The target is the SecDF P1 head subdomain domain-containing protein from Rhodopseudomonas.

Target sequence: MINSFSVVTGGRITERPIAFSLVYRRRRVDVELPDVVAIEAHEDITFVLPDGELKSFRAPRVAVTLAPRGQLQIQRLTTAHVGEVMKILVCNEVVSRPRIREPLGQHPTFNITANDFADAEALAVKMRRGWVRPELRVVGGVTT

Starting minibinder sequence: LREEALEKGIALARQLPDAKDRQAVIVYLRVYLGEPIQSAPGNVIYFSPEATAMLNEIKKTKEFQEWEASR

Predicted structure:
Amino acid sequence: MINSFSVVTGGRITERPIAFSLVYRRRRVDVELPDVVAIEAHEDITFVLPDGELKSFRAPRVAVTLAPRGQLQIQRLTTAHVGEVMKILVCNEVVSRPRIREPLGQHPTFNITANDFADAEALAVKMRRGWVRPELRVVGGVTT
Amino acid sequence: LREEALEKGIALARQLPDAKDRQAVIVYLRVYLGEPIQSAPGNVIYFSPEATAMLNEIKKTKEFQEWEASR
């Protein structure tokens, strides 16, 4: 998927940053930050039983809530490949290889597992900053 | 053992007619068995009586009991 834009001589041009990517073989979906509603790190998940009993489990992860366009993107890729393993990339690095158990996108929230809560928080920061494809980055002497 | 228990549990959970019930049971199974969460409606998930009954049936399966015994 390629977006084009006009370039001003001597200026910087950037494409919208990518929050995460979902990859299966040669198919790739890049979900851009404008299509992300929320990025939240969580340490736990809690289940409430009918009698009010709570069962809590450690499940460090980043919950990513998607706008309808983002939901459609992941739904299209995952619907065709139930049973397959896909890669989730953040900053173009693989962070998870889930097996798709059912089509995703029925609920707007997609989760990316982390090793612990600190890693989930760091991952959320990376996602909020975003990733710009190298061929679209402006050369301009930015000091990091 | 873990993969077999998860596959069996998901197959049974798919028999639930309500999508929220299926999702609740599947998320619980993934968390309980140590699998990564993919889709979850939030950090708090409510179980209906039907979802709870299904989870109890899943825990009685051979695959699940073998996994429990091995951990």

Every structure and outcome here is a computer prediction, not a laboratory measurement.

## Mutant 1: positions 28, 37 and 46

The first mutant changes binder Tyr28 to Ala, Ile37 to Glu and Tyr46 to Phe, and predicted binding deteriorates relative to the parent, meaning the best design so far. Ala28 still touches target Phe47 but cannot reach Lys55 and Phe57. Glu37 trades packing against target Ile45, Arg61 and Asn111 for a backbone hydrogen bond to Thr113, while Phe46 stays against target Val48. Lost packing is a plausible cause, and the starting design remains the parent.

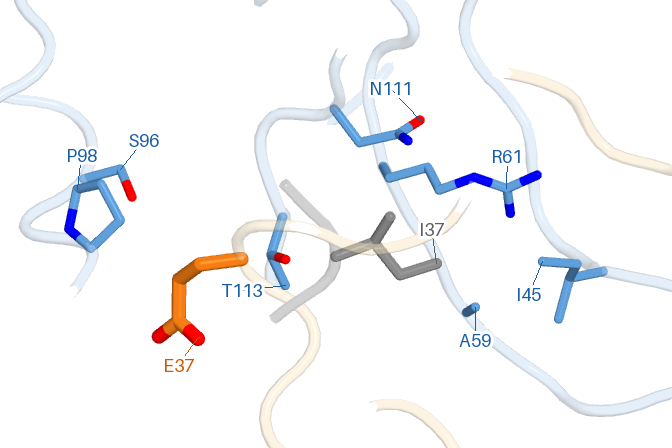
Ile37 to Glu, with the old side chain gray, the new one orange, and target residues including Ile45, Arg61, Asn111 and Thr113 blue. Each close-up shows one of several predicted models, with close polar atoms joined by dashes; the discussion ignores those that don't recur across predictions.

## Mutant 2: position 23

For this binder, Gln23 to Asn is predicted to be neutral. Both amides only graze target His107, so shortening the side chain seems to cost little. The parent stays.

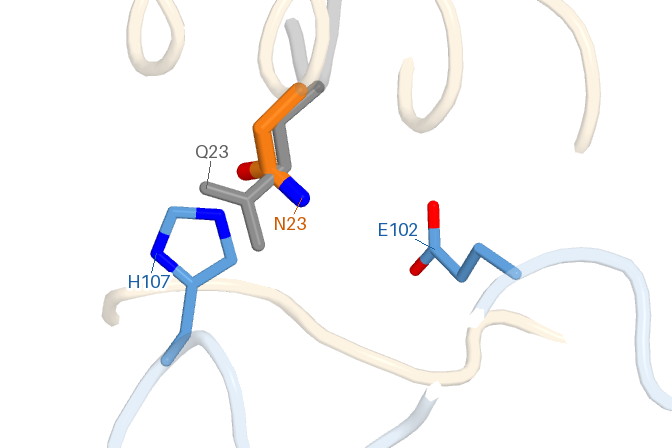
Gln23 to Asn, with target Glu102 and His107.

## Mutant 3: positions 3, 32 and 48

The mutant combining Glu3 to Asn, Tyr32 to Met and Ser48 to Val looks neither better nor worse than the parent in the prediction. Glu3's salt bridges with target Arg99 and Arg101 give way to a hydrogen bond to Arg101. Met32 loses the tyrosine's contact with target Phe57, and position 48 still only skims target Pro50. The contacts do not explain why these losses are tolerated. None of the mutations is kept.

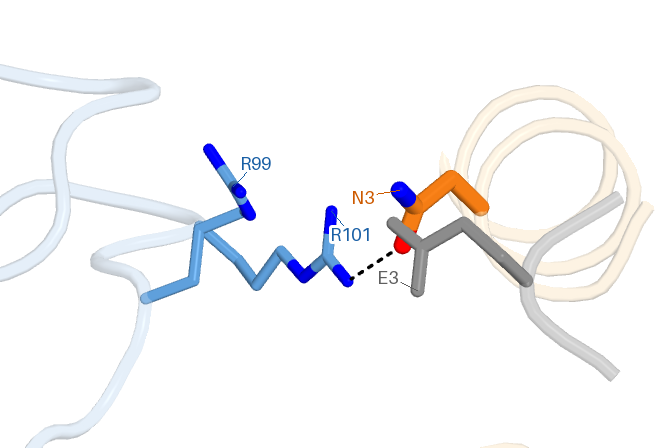
Glu3 to Asn, with target Arg99 and Arg101.

## Mutant 4: position 46

With Tyr46 to Phe alone, predicted affinity is flat. Either ring, on the binder's second strand, rests against target Val48, so the hydroxyl appears dispensable. This points to position 28 or 37 as the trouble in the first mutant. Tyr46 stays.

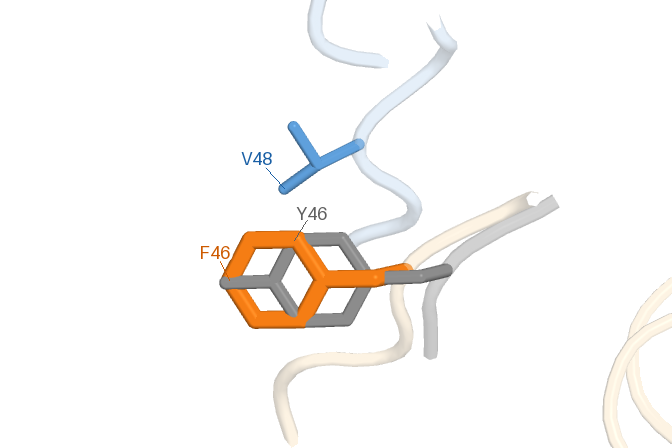
Tyr46 to Phe, beside target Val48.

## Mutant 5: position 45

When binder Ile45 changes to Arg, modelled binding stays put. Arginine keeps the packing against target Ile45 and Phe47, probably through its hydrocarbon stem, and the backbone hydrogen bonds to Thr46 and Val48 survive. Binder Ser39 and Ala40 gain hydrogen bonds to target Glu102 and Thr109, respectively, without evident benefit. The parent is unchanged.

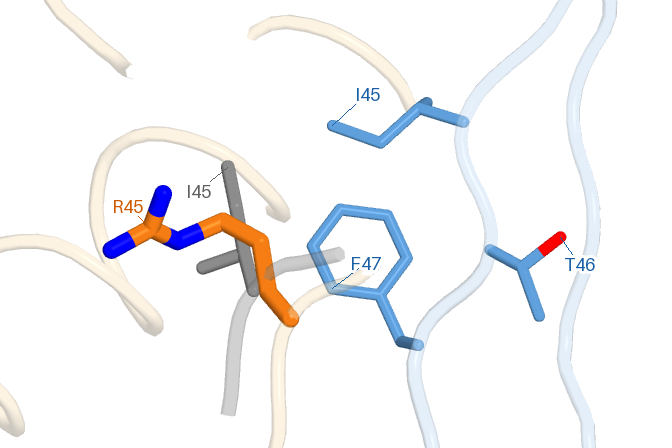
Binder Ile45 to Arg, with target Ile45, Thr46 and Phe47.

## Mutant 6: position 41

Pro41 to Asp versus the parent: the predicted advantage goes to the mutant. Both residues lie against target His107, but nearby on the binder's first strand, Ser39 now hydrogen-bonds to target Glu102 and touches His107. Removing proline's rigid ring may let the strand settle more comfortably, although similar Glu102 bonds did not help the previous mutant. Asp41 is carried forward.

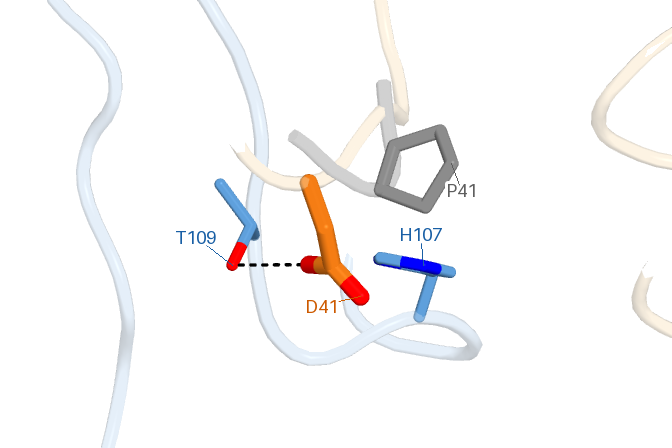
Pro41 to Asp, with target His107 and Thr109.

## Mutant 7: positions 28, 37 and 39

Next come Tyr28 to Trp, Ile37 to Asn and Ser39 to Ala, and predicted binding improves over the parent. The binder shifts on the target. Trp28 keeps contact with target Phe47 and Phe57 but leaves Lys55, and Asn37 sits only loosely against the surface. Ala39 gives up serine's contacts with target Glu102 and His107 and rests on Pro98, a suitable partner for a methyl group.

Elsewhere, binder Arg14 replaces Arg30 as the salt-bridge partner of target Glu102. The credit cannot be divided among the mutations, and all three enter the new parent.

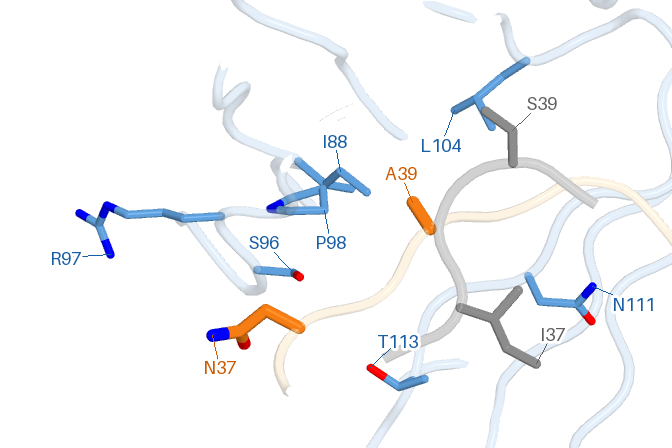
Ser39 to Ala and Ile37 to Asn, with the old binder laid onto the new pose near target Ser96, Pro98, Asn111 and Thr113.

## Mutant 8: position 39

For this binder, Ala39 to Leu is predicted to hinder binding severely. Position 39 leaves target Pro98 and instead makes a backbone hydrogen bond to Asn111, while binder Gln38 loses its backbone pairing with target Thr113. Leucine may be too bulky for the space alanine occupies, displacing the strand. Ala39 stays.

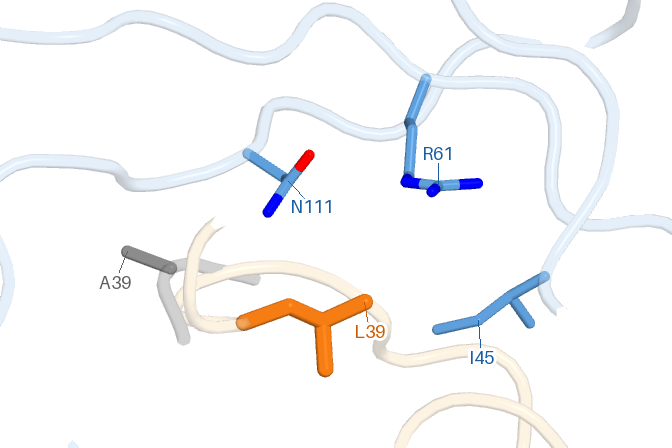
Ala39 to Leu, with the old binder laid onto the new pose near target Ile45, Arg61 and Asn111.

## Mutant 9: position 38

The Gln38 to Pro mutant looks like a much worse binder than the parent in the model. Gln38 both packs against target Thr113 and pairs with its backbone, whereas Pro38 hardly meets it. Binder Ala40 also loses its backbone pairing with target Asn111. Proline has no amide hydrogen to donate and fits poorly in strands, which likely explains the damage. It is not kept.

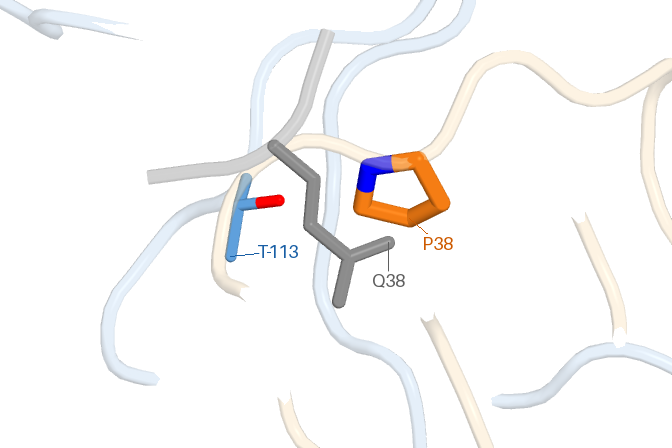
Gln38 to Pro, with the old binder overlaid on the new pose beside target Thr113.

## Mutant 10: positions 24, 35 and 47

With Ala24 to Ser, Glu35 to Arg and Phe47 to Asp in the binder, predicted affinity is sharply down. The mutant cannot be placed reliably on the target, so only the old contacts offer clues. Binder Phe47 lay against target Phe47 and Leu49, an oily patch ill suited to aspartate. Glu35 formed a salt bridge with target Arg101, which arginine would tend to repel, while Ala24 made little contact. Either charge change could be responsible, and the parent stands.

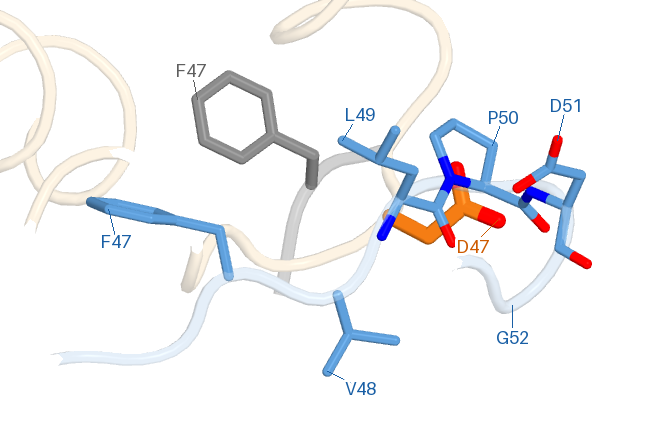
Binder Phe47 to Asp, with the mutant laid onto the earlier pose near target Phe47, Val48, Leu49 and Pro50.

## Mutant 11: positions 38, 41 and 45

When the binder takes Gln38 to Ser, Asp41 to Ser and Ile45 to Val, computed binding goes down steeply. In the parent, Asp41 nestles against target Leu104 and His107 and hydrogen-bonds to the backbone of Gly105, Gln106 and His107. Ser41 exchanges that network for a hydrogen bond to target Asn111. Ser38 pairs with target Asn111 instead of Thr113, while Val45 preserves its backbone bonds. The serines are the likelier culprits, though neither is tested alone. All three mutations are dropped.

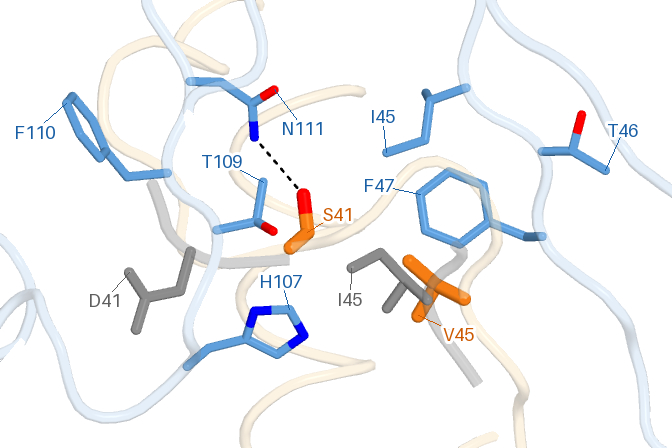
Binder Asp41 to Ser and Ile45 to Val, with target residues including Ile45, Phe47, His107 and Asn111.

## Mutant 12: position 39

This mutant changes Ala39 to Gly, and predicted binding deteriorates greatly relative to the parent. Without the methyl group, the contact with target Pro98 disappears and the residue merely brushes Asn111. Binder Arg14 also loses its salt bridge to target Glu102. Glycine probably fills too little space and makes the strand more flexible, so Ala39 is retained.

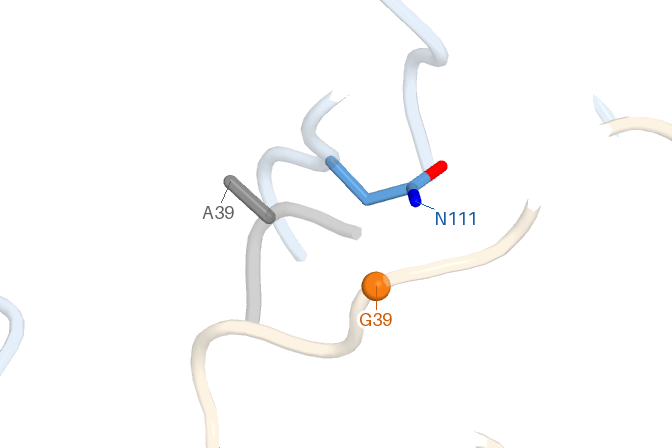
Ala39 to Gly, with the old binder overlaid on the new pose beside target Asn111.

## Mutant 13: position 46

In the current parent, Tyr46 to Phe is expected to be neutral for binding. The ring meets target Val48 with or without its hydroxyl, just as it did before the binder shifted. Tyrosine remains.

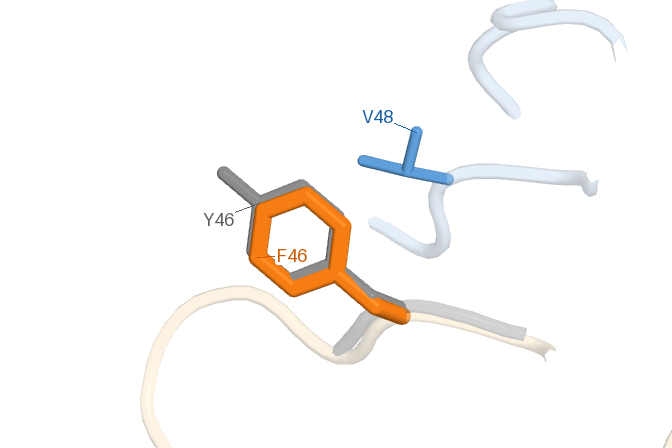
Tyr46 to Phe, with target Val48.

## Mutant 14: position 39

The Ala39 to Gln mutant is modelled as a far worse binder than the parent. Glutamine leaves target Pro98 for glancing contacts around Pro103, Leu104 and Asn111, and binder Gln38 loses its hold on target Thr113. Smaller, larger nonpolar and larger polar replacements have now all fared badly, suggesting that this pose has room for about a methyl group and needs it filled. The parent keeps alanine.

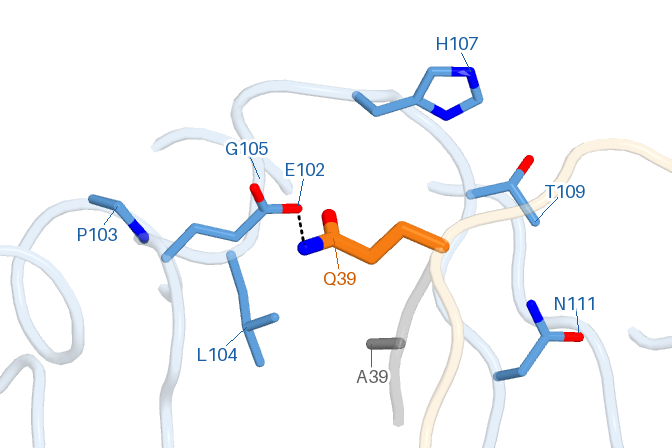
Ala39 to Gln, with the old binder laid onto the new pose near target Pro103, Leu104, His107 and Asn111.

## Mutant 15: positions 27, 30 and 31

With Val27 to Trp, Arg30 to Val and Val31 to Leu in the binder's second helix, predicted affinity is down. Trp27 adds contacts with target Ile45 and Asn111, and Leu31 adds target Phe47. Val30, however, loses arginine's hydrogen bond to the backbone of target Arg99 and its packing against Arg101. Arg30 may be useful despite that neighbouring positive charge, or the larger residues may crowd the interface. The mutant is set aside.

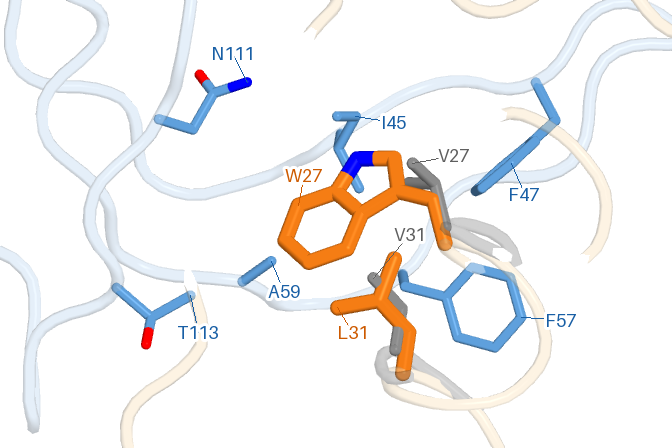
Val31 to Leu and Val27 to Trp, with target residues including Ile45, Phe47, Phe57 and Asn111.

## Mutant 16: positions 43, 45 and 46

After Asn43 to Asp, Ile45 to Glu and Tyr46 to Val in the binder, computed binding falls a long way. Asp43 loses contact with target Thr109. Glu45 still touches target Phe47 and pairs with Val48, but its backbone bond to Thr46 is gone. Val46 remains against target Val48. Arginine was tolerated at position 45 in the earlier pose, so frayed strand pairing may be a better explanation than charge alone. None of these mutations is kept.

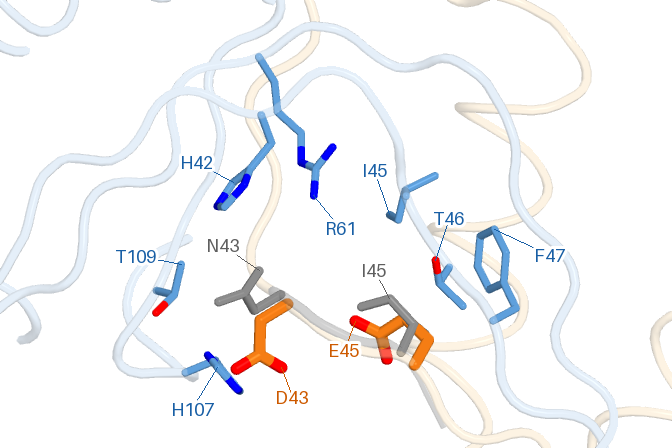
Binder Ile45 to Glu and Asn43 to Asp, with target residues including Thr46, Phe47, His107 and Thr109.

## Mutant 17: position 40

Ala40 to Phe versus the parent: predicted binding favors the mutant. Position 40 keeps its backbone hydrogen bonds to target Asn111, and the new ring packs against target Ile45 and Asn111. Binder Gln23 and Val31 also gain contacts with target Glu102 and Ala59, respectively. Neighbouring side chains on a strand point in opposite directions, which may be why bulk suits position 40 and not 39. Phe40 joins the parent.

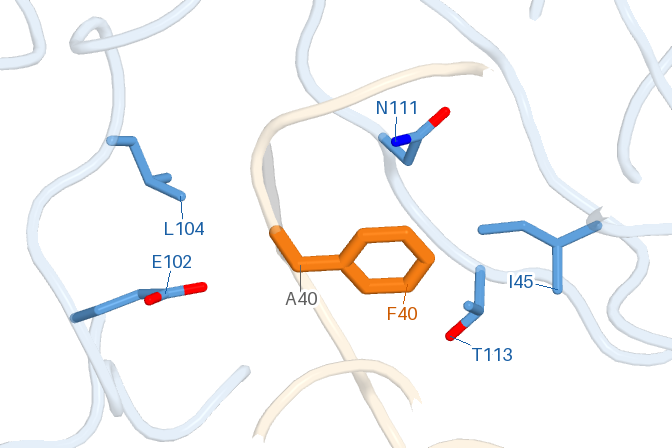
Ala40 to Phe, with target residues including Ile45, Leu104 and Asn111.

## Mutant 18: position 6

This mutant changes Leu6 to Ile, and predicted binding deteriorates sharply relative to the parent. Leu6, on the binder's first helix, leans on target Arg101, which isoleucine scarcely reaches. Binder Arg30 and Gln38 also lose hydrogen bonds to the backbones of target Arg99 and Thr113, respectively. Isoleucine branches closer to the backbone and may disturb how the helix sits, though the local change hardly accounts for so large an effect. Leu6 stays.

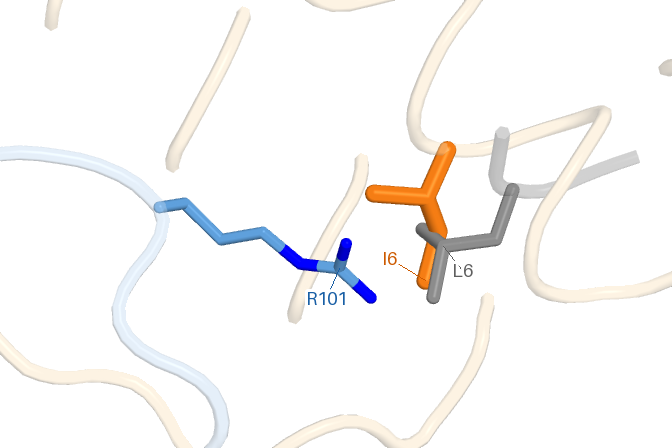
Leu6 to Ile, beside target Arg101.

## What the predictions favor

The best design carries Tyr28 to Trp, Ile37 to Asn, Ser39 to Ala, Ala40 to Phe and Pro41 to Asp, and is predicted to bind far better than the starting design.

Final sequence: LREEALEKGIALARQLPDAKDRQAVIVWLRVYLGEPNQAFDGNVIYFSPEATAMLNEIKKTKEFQEWEASR

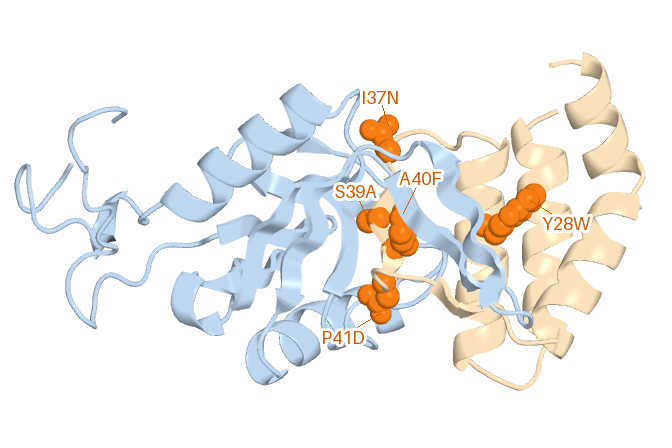
The whole final complex, with the target pale blue, the binder pale orange, and side chains that differ from the start as orange spheres.

The predictions favor a binder that pairs its backbone with the target's in two places. Binder residues 38 to 42 run along target Thr113, Asn111 and Thr109, while residues 45 to 47 pair with target Thr46 and Val48. The first stretch appears especially selective. It prefers a strand-compatible residue such as glutamine at 38, alanine at 39 against target Pro98, an aromatic ring at 40 against target Ile45, and aspartate at 41 beside the target's Gly105 to His107 loop.

Around these strands, the favored design covers the target's oily Ile45, Phe47, Leu49 and Phe57 with nonpolar side chains at binder positions 27, 28, 31, 45 and 47. It surrounds target Arg101 with packing from Leu6, Ile10 and Arg30 and negative charge from Glu3 and Glu35. Binder position 46 accepts either tyrosine or phenylalanine.

The clearest things to avoid in the binder are proline at 38, glycine or a large side chain at 39, and isoleucine at 6. More tentatively, since the evidence comes from combined mutations, the predictions also disfavor acids at 45 and 47, a positive charge at 35, and the loss of Arg30.